# Tuning a minibinder against urease accessory protein UreE

The target was urease accessory protein UreE from an unclassified member of the Acidobacteriota, possibly just one domain of it.

Target sequence: MRCVPTGSCFSAILRKLSPSLNVIFFFNIMTVVEQIVPVENISPRYDGYRRETLTLTWDERRQGHGKRRSDAGLEFAISLPGGTVLKGGDCMILEPERTIVRIQEAPEPVYIVRPKTPQEWASYAYHVGNRHQQVMIGDTELIFLQNPAVRSLFEQLHVPFDTGERPFTAALANVGHSH

Starting binder sequence: SERTPEELERDIRELRVFIRIAREQLRKVLILQKFPNISDEERRKYKSQEIQNRAGIRELERYLRKLQREQAQ

Backbone model:
């Protein structure tokens, strides 16, 4: 909140200065979101805001800077702290548009591997990680984004796998380091 | 023209708020200028906004210094 210049609140002091100064306070610049708020932490002060979604892939969720367009078409920008990874349920508050945009994780093409022994769990994760490929580690399965390098490795090592679509989030060791 | 100490203090407070807002706008315009794939139209717009904000900030700061000198009398 500010009493100051929502476009309808002129100070007498501005009238004494150059008329060109009024132009500064009426610019409509693109909203730049610089922080996220988990959906469960949204203040009740925003209860009247519109609610929209933004569905992003893993690669997009790792990019904290740039222009974005919500699923409904609302354009804005993000500039988040370095190392920020967007996850489902993260919210961005666009006060000028009176809109809250919630992140959804897009399903993506994946390979699904279901190791049967502790040795298979270790071996499969080790071989893929050794080739700098990303893995998502679940309770009963290892999940990899579909790509030719991973497929070739699975075929070479005779690793059984299924295909499917899943939201993907890499295990984060060295994520900011190993592009 | 003379103003009361209370009016001078109020004017100084308001001026500081305007400077803060103009600096925040400048900061955001500089962020937007750094994004990849800015259109030529967007580039010209953000550059114009940057130039106007810098000039406005200079004018506001000059006037603030004038008011602060009056307050110190």
């Amino acid at each position: 909140m500010r009493c100051v210049p929502t476009g309808s609140c002129f100070s007498a002091i501005l009238r004494k200065l150059s008329p060109s100064l009024n132009v500064i306070f009426f610019f409509n610049i693109m909203t730049v979101v610089e922080q996220i708020v988990p959906v469960e932490n949204i203040s009740p002060r925003y209860d009247g805001y519109r609610r929209e979604t933004l569905t992003l892939t893993w690669d997009e969720r790792r990019q904290g800077h740039g222009k974005r367009r919500s699923d409904a078409g609302l354009e804005f920008a993000i500039s988040l702290p370095g190392g920020t990874v967007l996850k489902g349920g993260d919210c961005m508050i666009l006060e000028p548009e009176r809109t809250i945009v919630r992140i959804q994780e897009a399903p993506e093409p994946v390979y699904i591997v279901r190791p049967k022994t502790p040795q298979e769990w270790a071996s499969y994760a080790y071989h893929v990680g050794n080739r700098h490929q990303q893995v998502m580690i679940g309770d009963t399965e290892l999940i990899f984004l579909q790509n030719p390098a991973v497929r070739s490795l699975f075929e070479q090592l005779h690793v059984p796998f299924d295909t499917g679509e899943r939201p993907f989030t890499a295990a984060l060791a060295n994520v900011g380091h190993s592009h | 023209s003379e103003r009361t100490p209370e009016e001078l203090e109020r004017d100084i407070r308001e001026l500081r708020v305007f400077i803060r807002i103009a600096r925040e706008q400048l900061r955001k315009v500089l962020i937007l200028q750094k994004f990849p794939n800015i259109s030529d139209e967007e580039r010209r717009k953000y550059k114009s906004q940057e130039i106007q904000n810098r000039a406005g900030i200079r004018e506001l700061e000059r006037y603030l210094r004038k008011l602060q000198r009056e307050q110190a009398q």

All structures and shifts in binding described here were predicted by computation, not observed in experiments.

## The binder's loop and flanking helices

The first design changed the binder's valine 29 to leucine and phenylalanine 35 to asparagine, and predicted binding was weaker than for the starting sequence, which remained the baseline. Leu29 lay against the target's Phe27 and Ile29, where valine had only grazed Ile29. In the loop, Phe35 had covered the target's strand residues His65, Gly66, Lys67 and Ala77, whereas Asn35 touched Gly66 and hydrogen-bonded to the Lys67 backbone. Lost nonpolar contact may have outweighed that bond, but the changes were not tested separately.

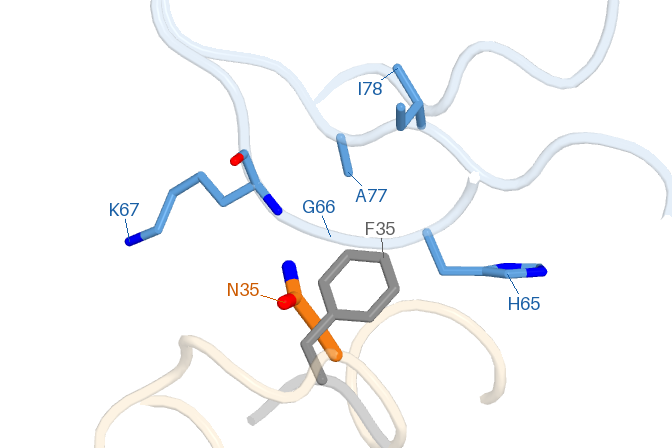
Phenylalanine 35 to asparagine is shown near the target's His65, Gly66, Lys67 and Ala77, with the old side chain gray, the new one orange and target residues blue. These views use one predicted model apiece and draw its polar contacts as dashes; the text goes by what most predictions agree on, which may be fewer bonds.

Changing isoleucine 31 to tyrosine and tyrosine 63 to methionine was expected to reduce affinity greatly. Ile31, in the first helix, had skimmed the target's Val32, Glu34 and Ser79, while Tyr63, in the second, had rested on its Ile13 and Leu17. The variant could not be placed reliably, so crowding at 31 and loss of a useful ring at 63 were only possibilities.

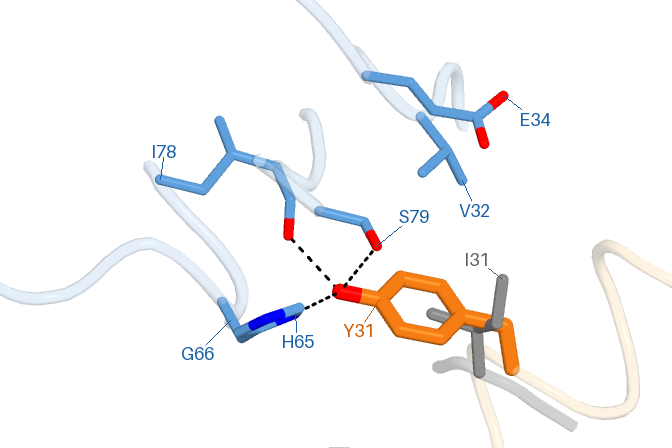
Isoleucine 31 to tyrosine is shown beside the target's Val32, Glu34 and Ser79.

With arginine 27 changed to threonine and glutamate 59 to histidine, predicted binding was much weaker. Arg27 had formed a salt bridge with the target's Glu34, and Glu59 had touched the target's Leu21 and hydrogen-bonded to its Ser18 backbone. No dependable binding arrangement emerged. Threonine cannot make a salt bridge, which may account for part of the loss.

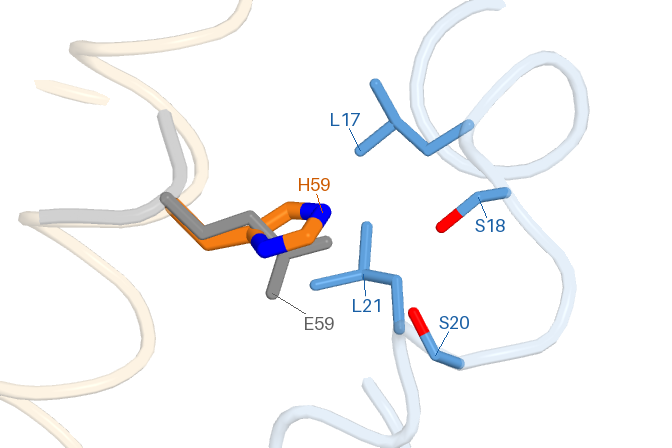
Glutamate 59 to histidine is shown with the target's Leu17, Ser18 and Leu21.

The next design changed glutamate 59 to isoleucine and leucine 60 to methionine, leaving predicted affinity about the same. Both new side chains met the target's Leu21, as the old ones had. The hydrogen bond to the target's Ser18 disappeared, suggesting that it was dispensable.

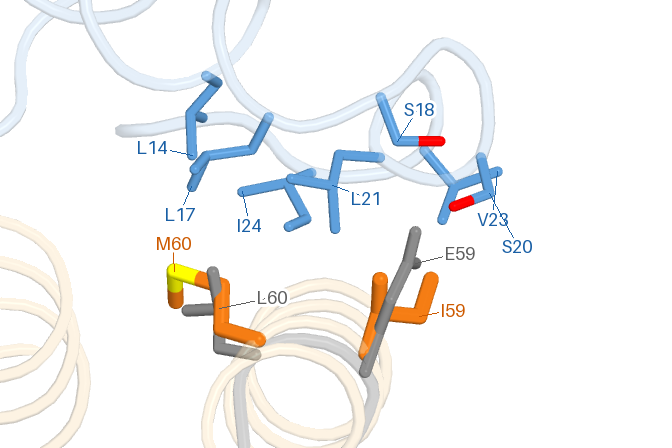
Glutamate 59 to isoleucine and leucine 60 to methionine are shown around the target's Ser18 and Leu21.

## The helices and the target's nonpolar surface

Changing isoleucine 21 to serine and glutamine 25 to phenylalanine was expected neither to help nor to hurt. Position 21 traded the target's Val4 and Phe25 for Phe27. Position 25 gave up a hydrogen bond to the target's Ile24 backbone and spread its new ring along Phe26 through Ile29. The binder's Ala22 also reached the target's Phe25 and Phe27, so gains may have balanced losses.

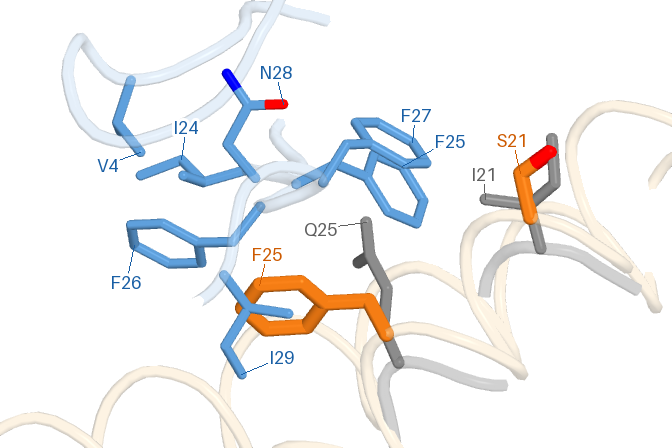
Isoleucine 21 to serine and glutamine 25 to phenylalanine are shown with the target's Val4 and Ile24 through Ile29.

Predicted binding also held level when asparagine 53 became glutamate and glutamate 59 became tyrosine. Glu53 leaned on the target's Phe27, which asparagine had only brushed. Tyr59 kept the target's Leu21 and added Leu17, but lost the bond to Ser18. A salt bridge also appeared between the binder's Asp11 and the target's Lys16, perhaps offset by the binder's positive Arg10 approaching that same lysine.

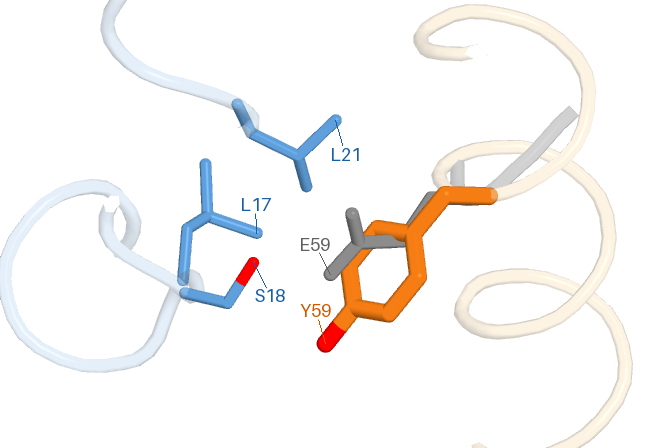
Glutamate 59 to tyrosine is shown against the target's Leu17, Ser18 and Leu21.

Isoleucine 21 to glutamine, on its own, made little difference to expected affinity. The polar side chain left the target's Val4 and Phe25 for Pro5, suggesting that this site did not depend on a hydrophobic residue.

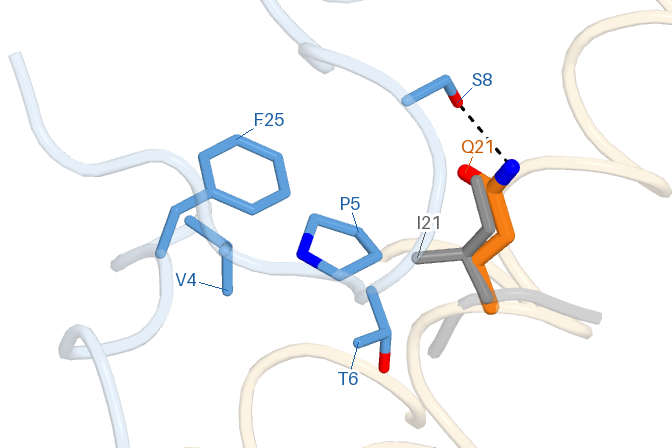
Isoleucine 21 to glutamine is shown near the target's Val4, Pro5 and Phe25.

Glutamine 25 to valine left predicted binding essentially unchanged. Valine's side chain could not hydrogen-bond to the target's Ile24 backbone, but it settled against Phe27 and Ile29. As with phenylalanine here, nonpolar contact seemed to compensate.

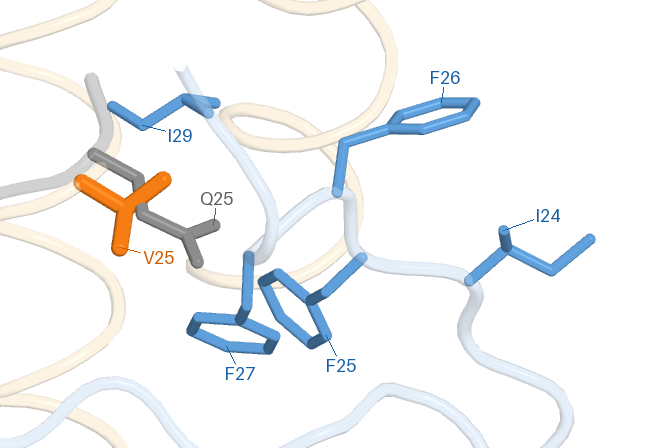
Glutamine 25 to valine is shown with the target's Ile24, Phe27 and Ile29.

Changing arginine 20 to aspartate had no clear effect on predicted affinity. Neither residue made lasting contact with the target, which probably explains why even a charge reversal was tolerated.

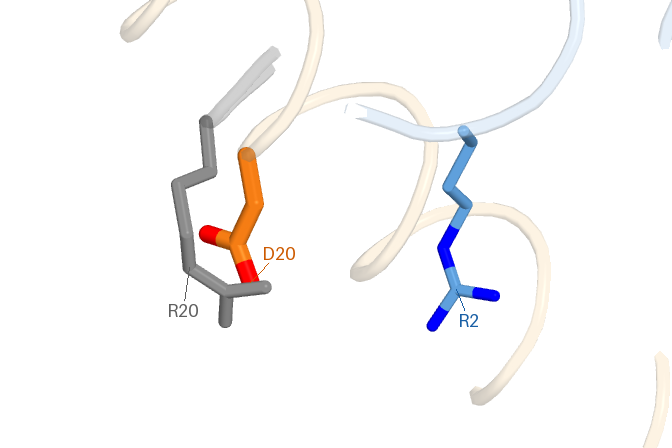
Arginine 20 to aspartate is shown with the target's Arg2.

Aspartate 11 to methionine was expected to leave binding much as it was. Asp11 had rested against the target's Ile13, whereas Met11 only grazed Leu17. The binder shifted: its Tyr63 left the target's Ile13 and gained Ser18 and Leu21, and its Leu60 reached the target's Val23. The two arrangements appeared comparably favorable.

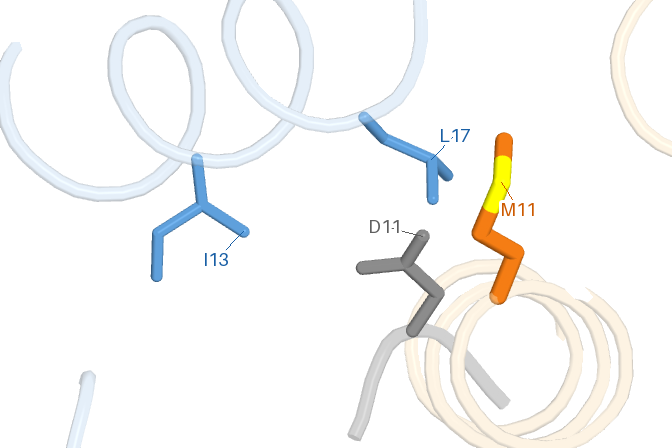
Aspartate 11 to methionine is shown beside the target's Ile13 and Leu17.

When isoleucine 21 was changed to valine, predicted binding again stayed level. Val21 met the target's Pro5 and Phe10 instead of Val4 and Phe25, and the binder shifted, with its Tyr63 making the same exchange as in the previous design. The starting sequence was still the baseline.

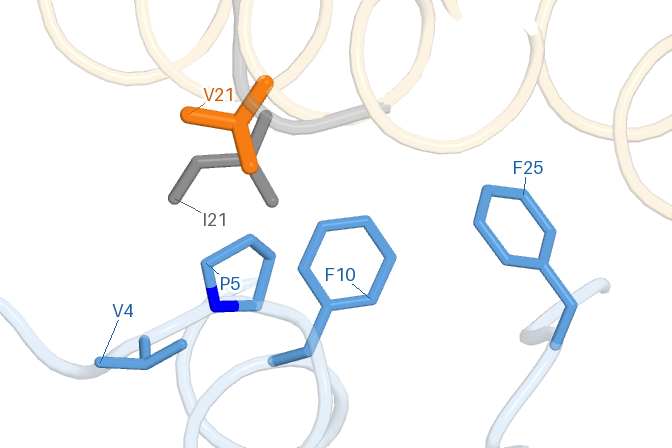
Isoleucine 21 to valine is shown among the target's Val4, Pro5, Phe10 and Phe25.

## The loop and the target's strands

Phenylalanine 35 to tyrosine was expected to reduce affinity. Phe35 had lain across the target's His65, Gly66, Lys67 and Ala77, but the tyrosine variant had no trustworthy placement. Tyrosine adds only a hydroxyl group, so the site may have lacked either room or a hydrogen-bond partner for it.

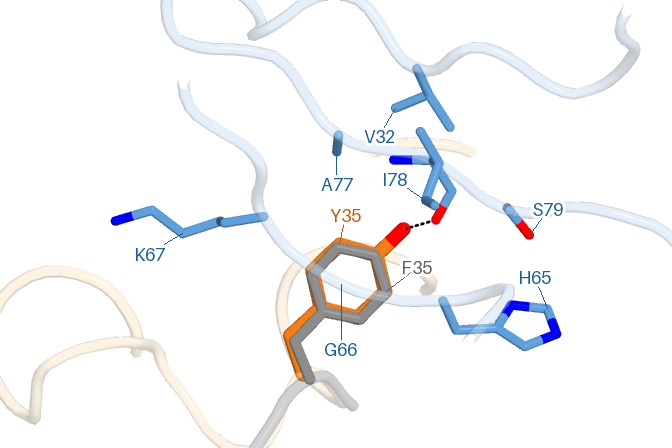
Phenylalanine 35 to tyrosine is shown at the target's His65, Gly66, Lys67 and Ala77.

Combining arginine 20 to aspartate with phenylalanine 35 to asparagine made predicted binding much weaker. The ring that had covered the target's strands was gone, and the new contacts were too uncertain to read. Because Asp20 alone had been neutral, Asn35 was the likelier cause, although the two may have acted together.

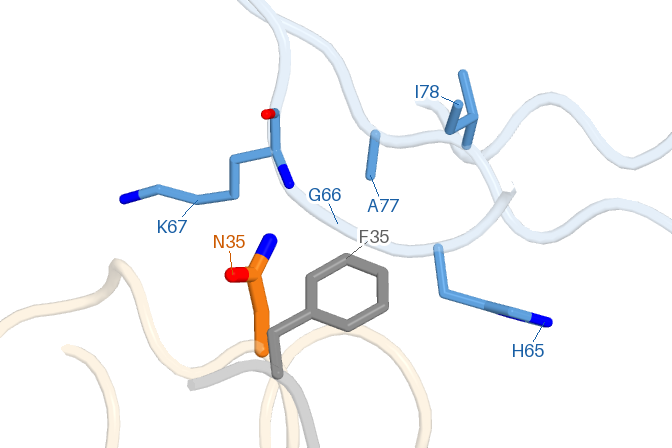
Phenylalanine 35 to asparagine is shown near the target's His65, Gly66, Lys67 and Ala77, with the variant overlaid on the baseline's pose.

Phenylalanine 35 to leucine was expected to enhance affinity greatly, and this design became the baseline. Leu35 itself kept only the target's Gly66, but the binder's Pro36 now met the target's His65 and Gly66, and its Ile31 closed against the target's Val32. The binder's Ile21 lost the target's Val4, as it had in several neutral designs. A smaller side chain that was still nonpolar may have let the loop sit closer, which would fit the poorer predictions with bulky tyrosine and polar asparagine.

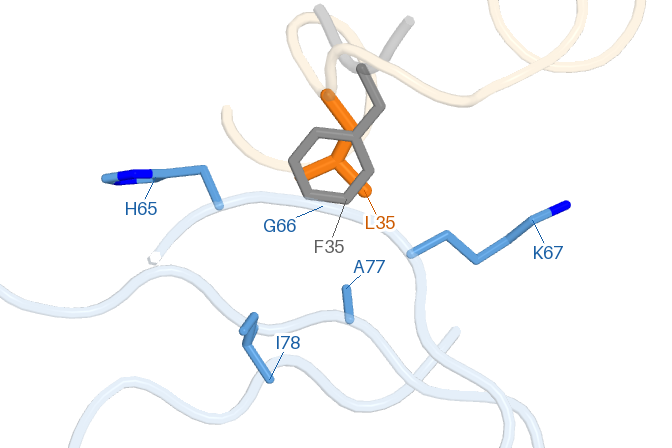
Phenylalanine 35 to leucine is shown at the target's His65, Gly66, Lys67 and Ala77.

On this baseline, changing leucine 35 to serine and asparagine 37 to tryptophan was expected to hurt binding badly. Leu35 had touched the target's Gly66, while Asn37 had lain along Gly66 and Lys67 and hydrogen-bonded to the Lys67 backbone. The variant could not be positioned with confidence. Polarity at 35, bulk at 37 or loss of that bond could each have contributed, and neither change was kept.

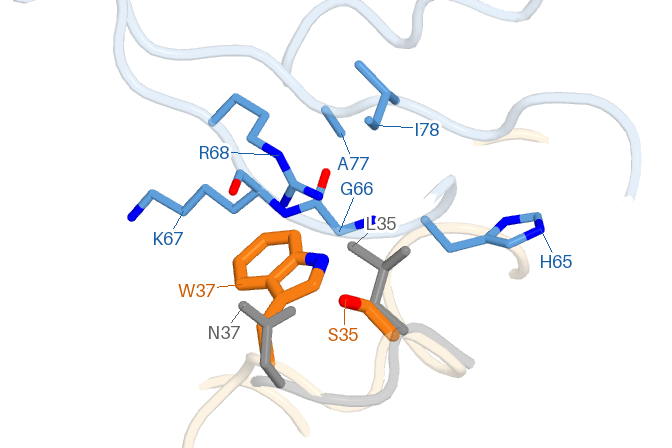
Leucine 35 to serine and asparagine 37 to tryptophan are shown along the target's His65 through Arg68.

## The helices and the target's loops

Arginine 10 to tryptophan left predicted affinity about the same and was not carried forward. Arg10 had had no consistent target partner, whereas Trp10 lay against the target's Arg2. Aromatic rings can pair well with arginine, but the binder's Phe18 lost the target's Phe10, possibly cancelling any benefit.

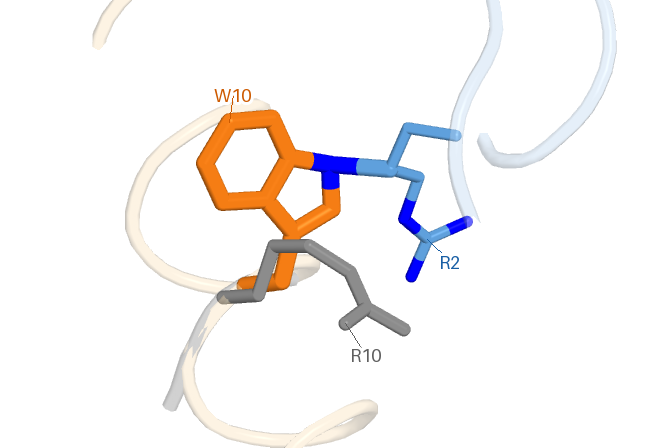
Arginine 10 to tryptophan is shown next to the target's Arg2.

With leucine 32 changed to isoleucine and asparagine 53 to leucine, predicted binding was stronger, and both changes joined the baseline. Ile32 retained the target's Met30 and Val32, while Leu53 nestled against its Ile24 and Phe27, which asparagine had scarcely reached. The binder's Glu14 gained a hydrogen bond to the target's Ser11, its Phe18 exchanged the target's Phe10 for Ser11, and its Gln25 met the target's Ile29. A better hydrophobic match at 53 was plausible, but neither change was tested alone.

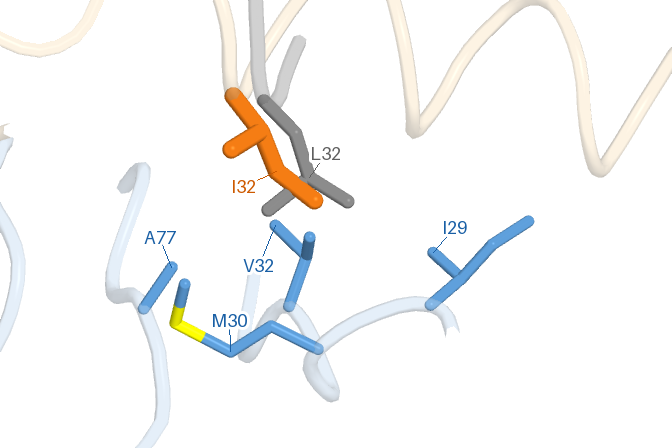
Leucine 32 to isoleucine is shown with the target's Ile29, Met30, Val32 and Ala77.

Arginine 27 to methionine was expected to reduce affinity and was not kept. The salt bridge to the target's Glu34 vanished, and Met27 found no lasting partner. The binder's Glu24 also ceased to sit near the like-charged Glu34, but any relief was apparently too small to repay the lost attraction.

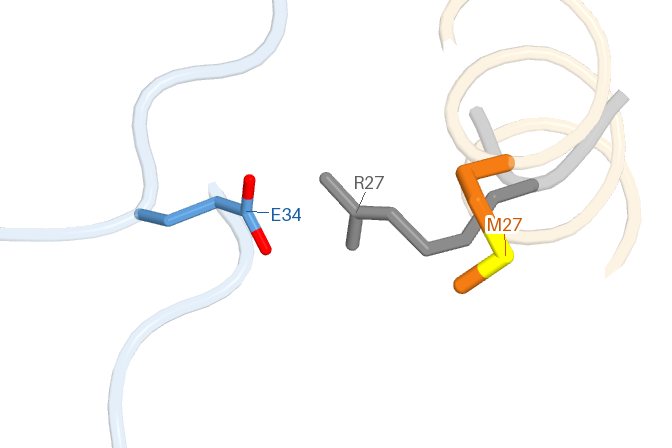
Arginine 27 to methionine is shown with the target's Glu34.

## The whole interface

The best design overall carried leucine 32 to isoleucine, phenylalanine 35 to leucine and asparagine 53 to leucine. Its predicted binding was much stronger than the starting binder's, and its interface was modelled with confidence.

Final binder sequence: SERTPEELERDIRELRVFIRIAREQLRKVLIIQKLPNISDEERRKYKSQEIQLRAGIRELERYLRKLQREQAQ

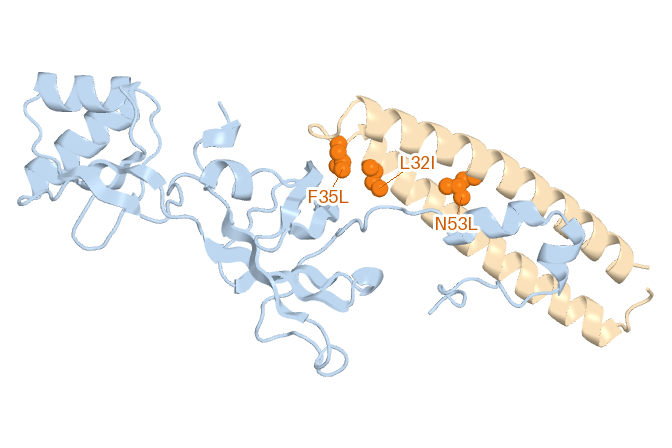
The final complex is shown with the target pale blue, the binder pale orange and the side chains that differ from the start as orange spheres.

Against the target's His65 and Gly66, the predictions favored a medium-sized nonpolar residue at binder position 35, where leucine gave the clearest gain. They favored a positive side chain at 27, opposite the target's Glu34. They also favored the aliphatic pair Ile32 and Leu53, the first facing the target's Met30 and Val32 and the second its Ile24 and Phe27.

Other binder residues supported the modelled interface without being tested individually. Phe18 met the target's Leu14 and Phe25, Tyr63 covered its Ile13 and Leu17, and Asn37 and Glu42 held its Lys67 through a backbone hydrogen bond and a salt bridge, respectively. Binder positions 10, 11, 20, 21, 25, 59 and 60 each accepted a change without predicted gain, so new contacts alone were a poor guide.

The predictions argued against tyrosine at 35 and against removing the charge at 27. Less certainly, because the evidence came from paired changes, they disfavored small polar residues at 35, tryptophan at 37, and tyrosine at 31 together with methionine at 63.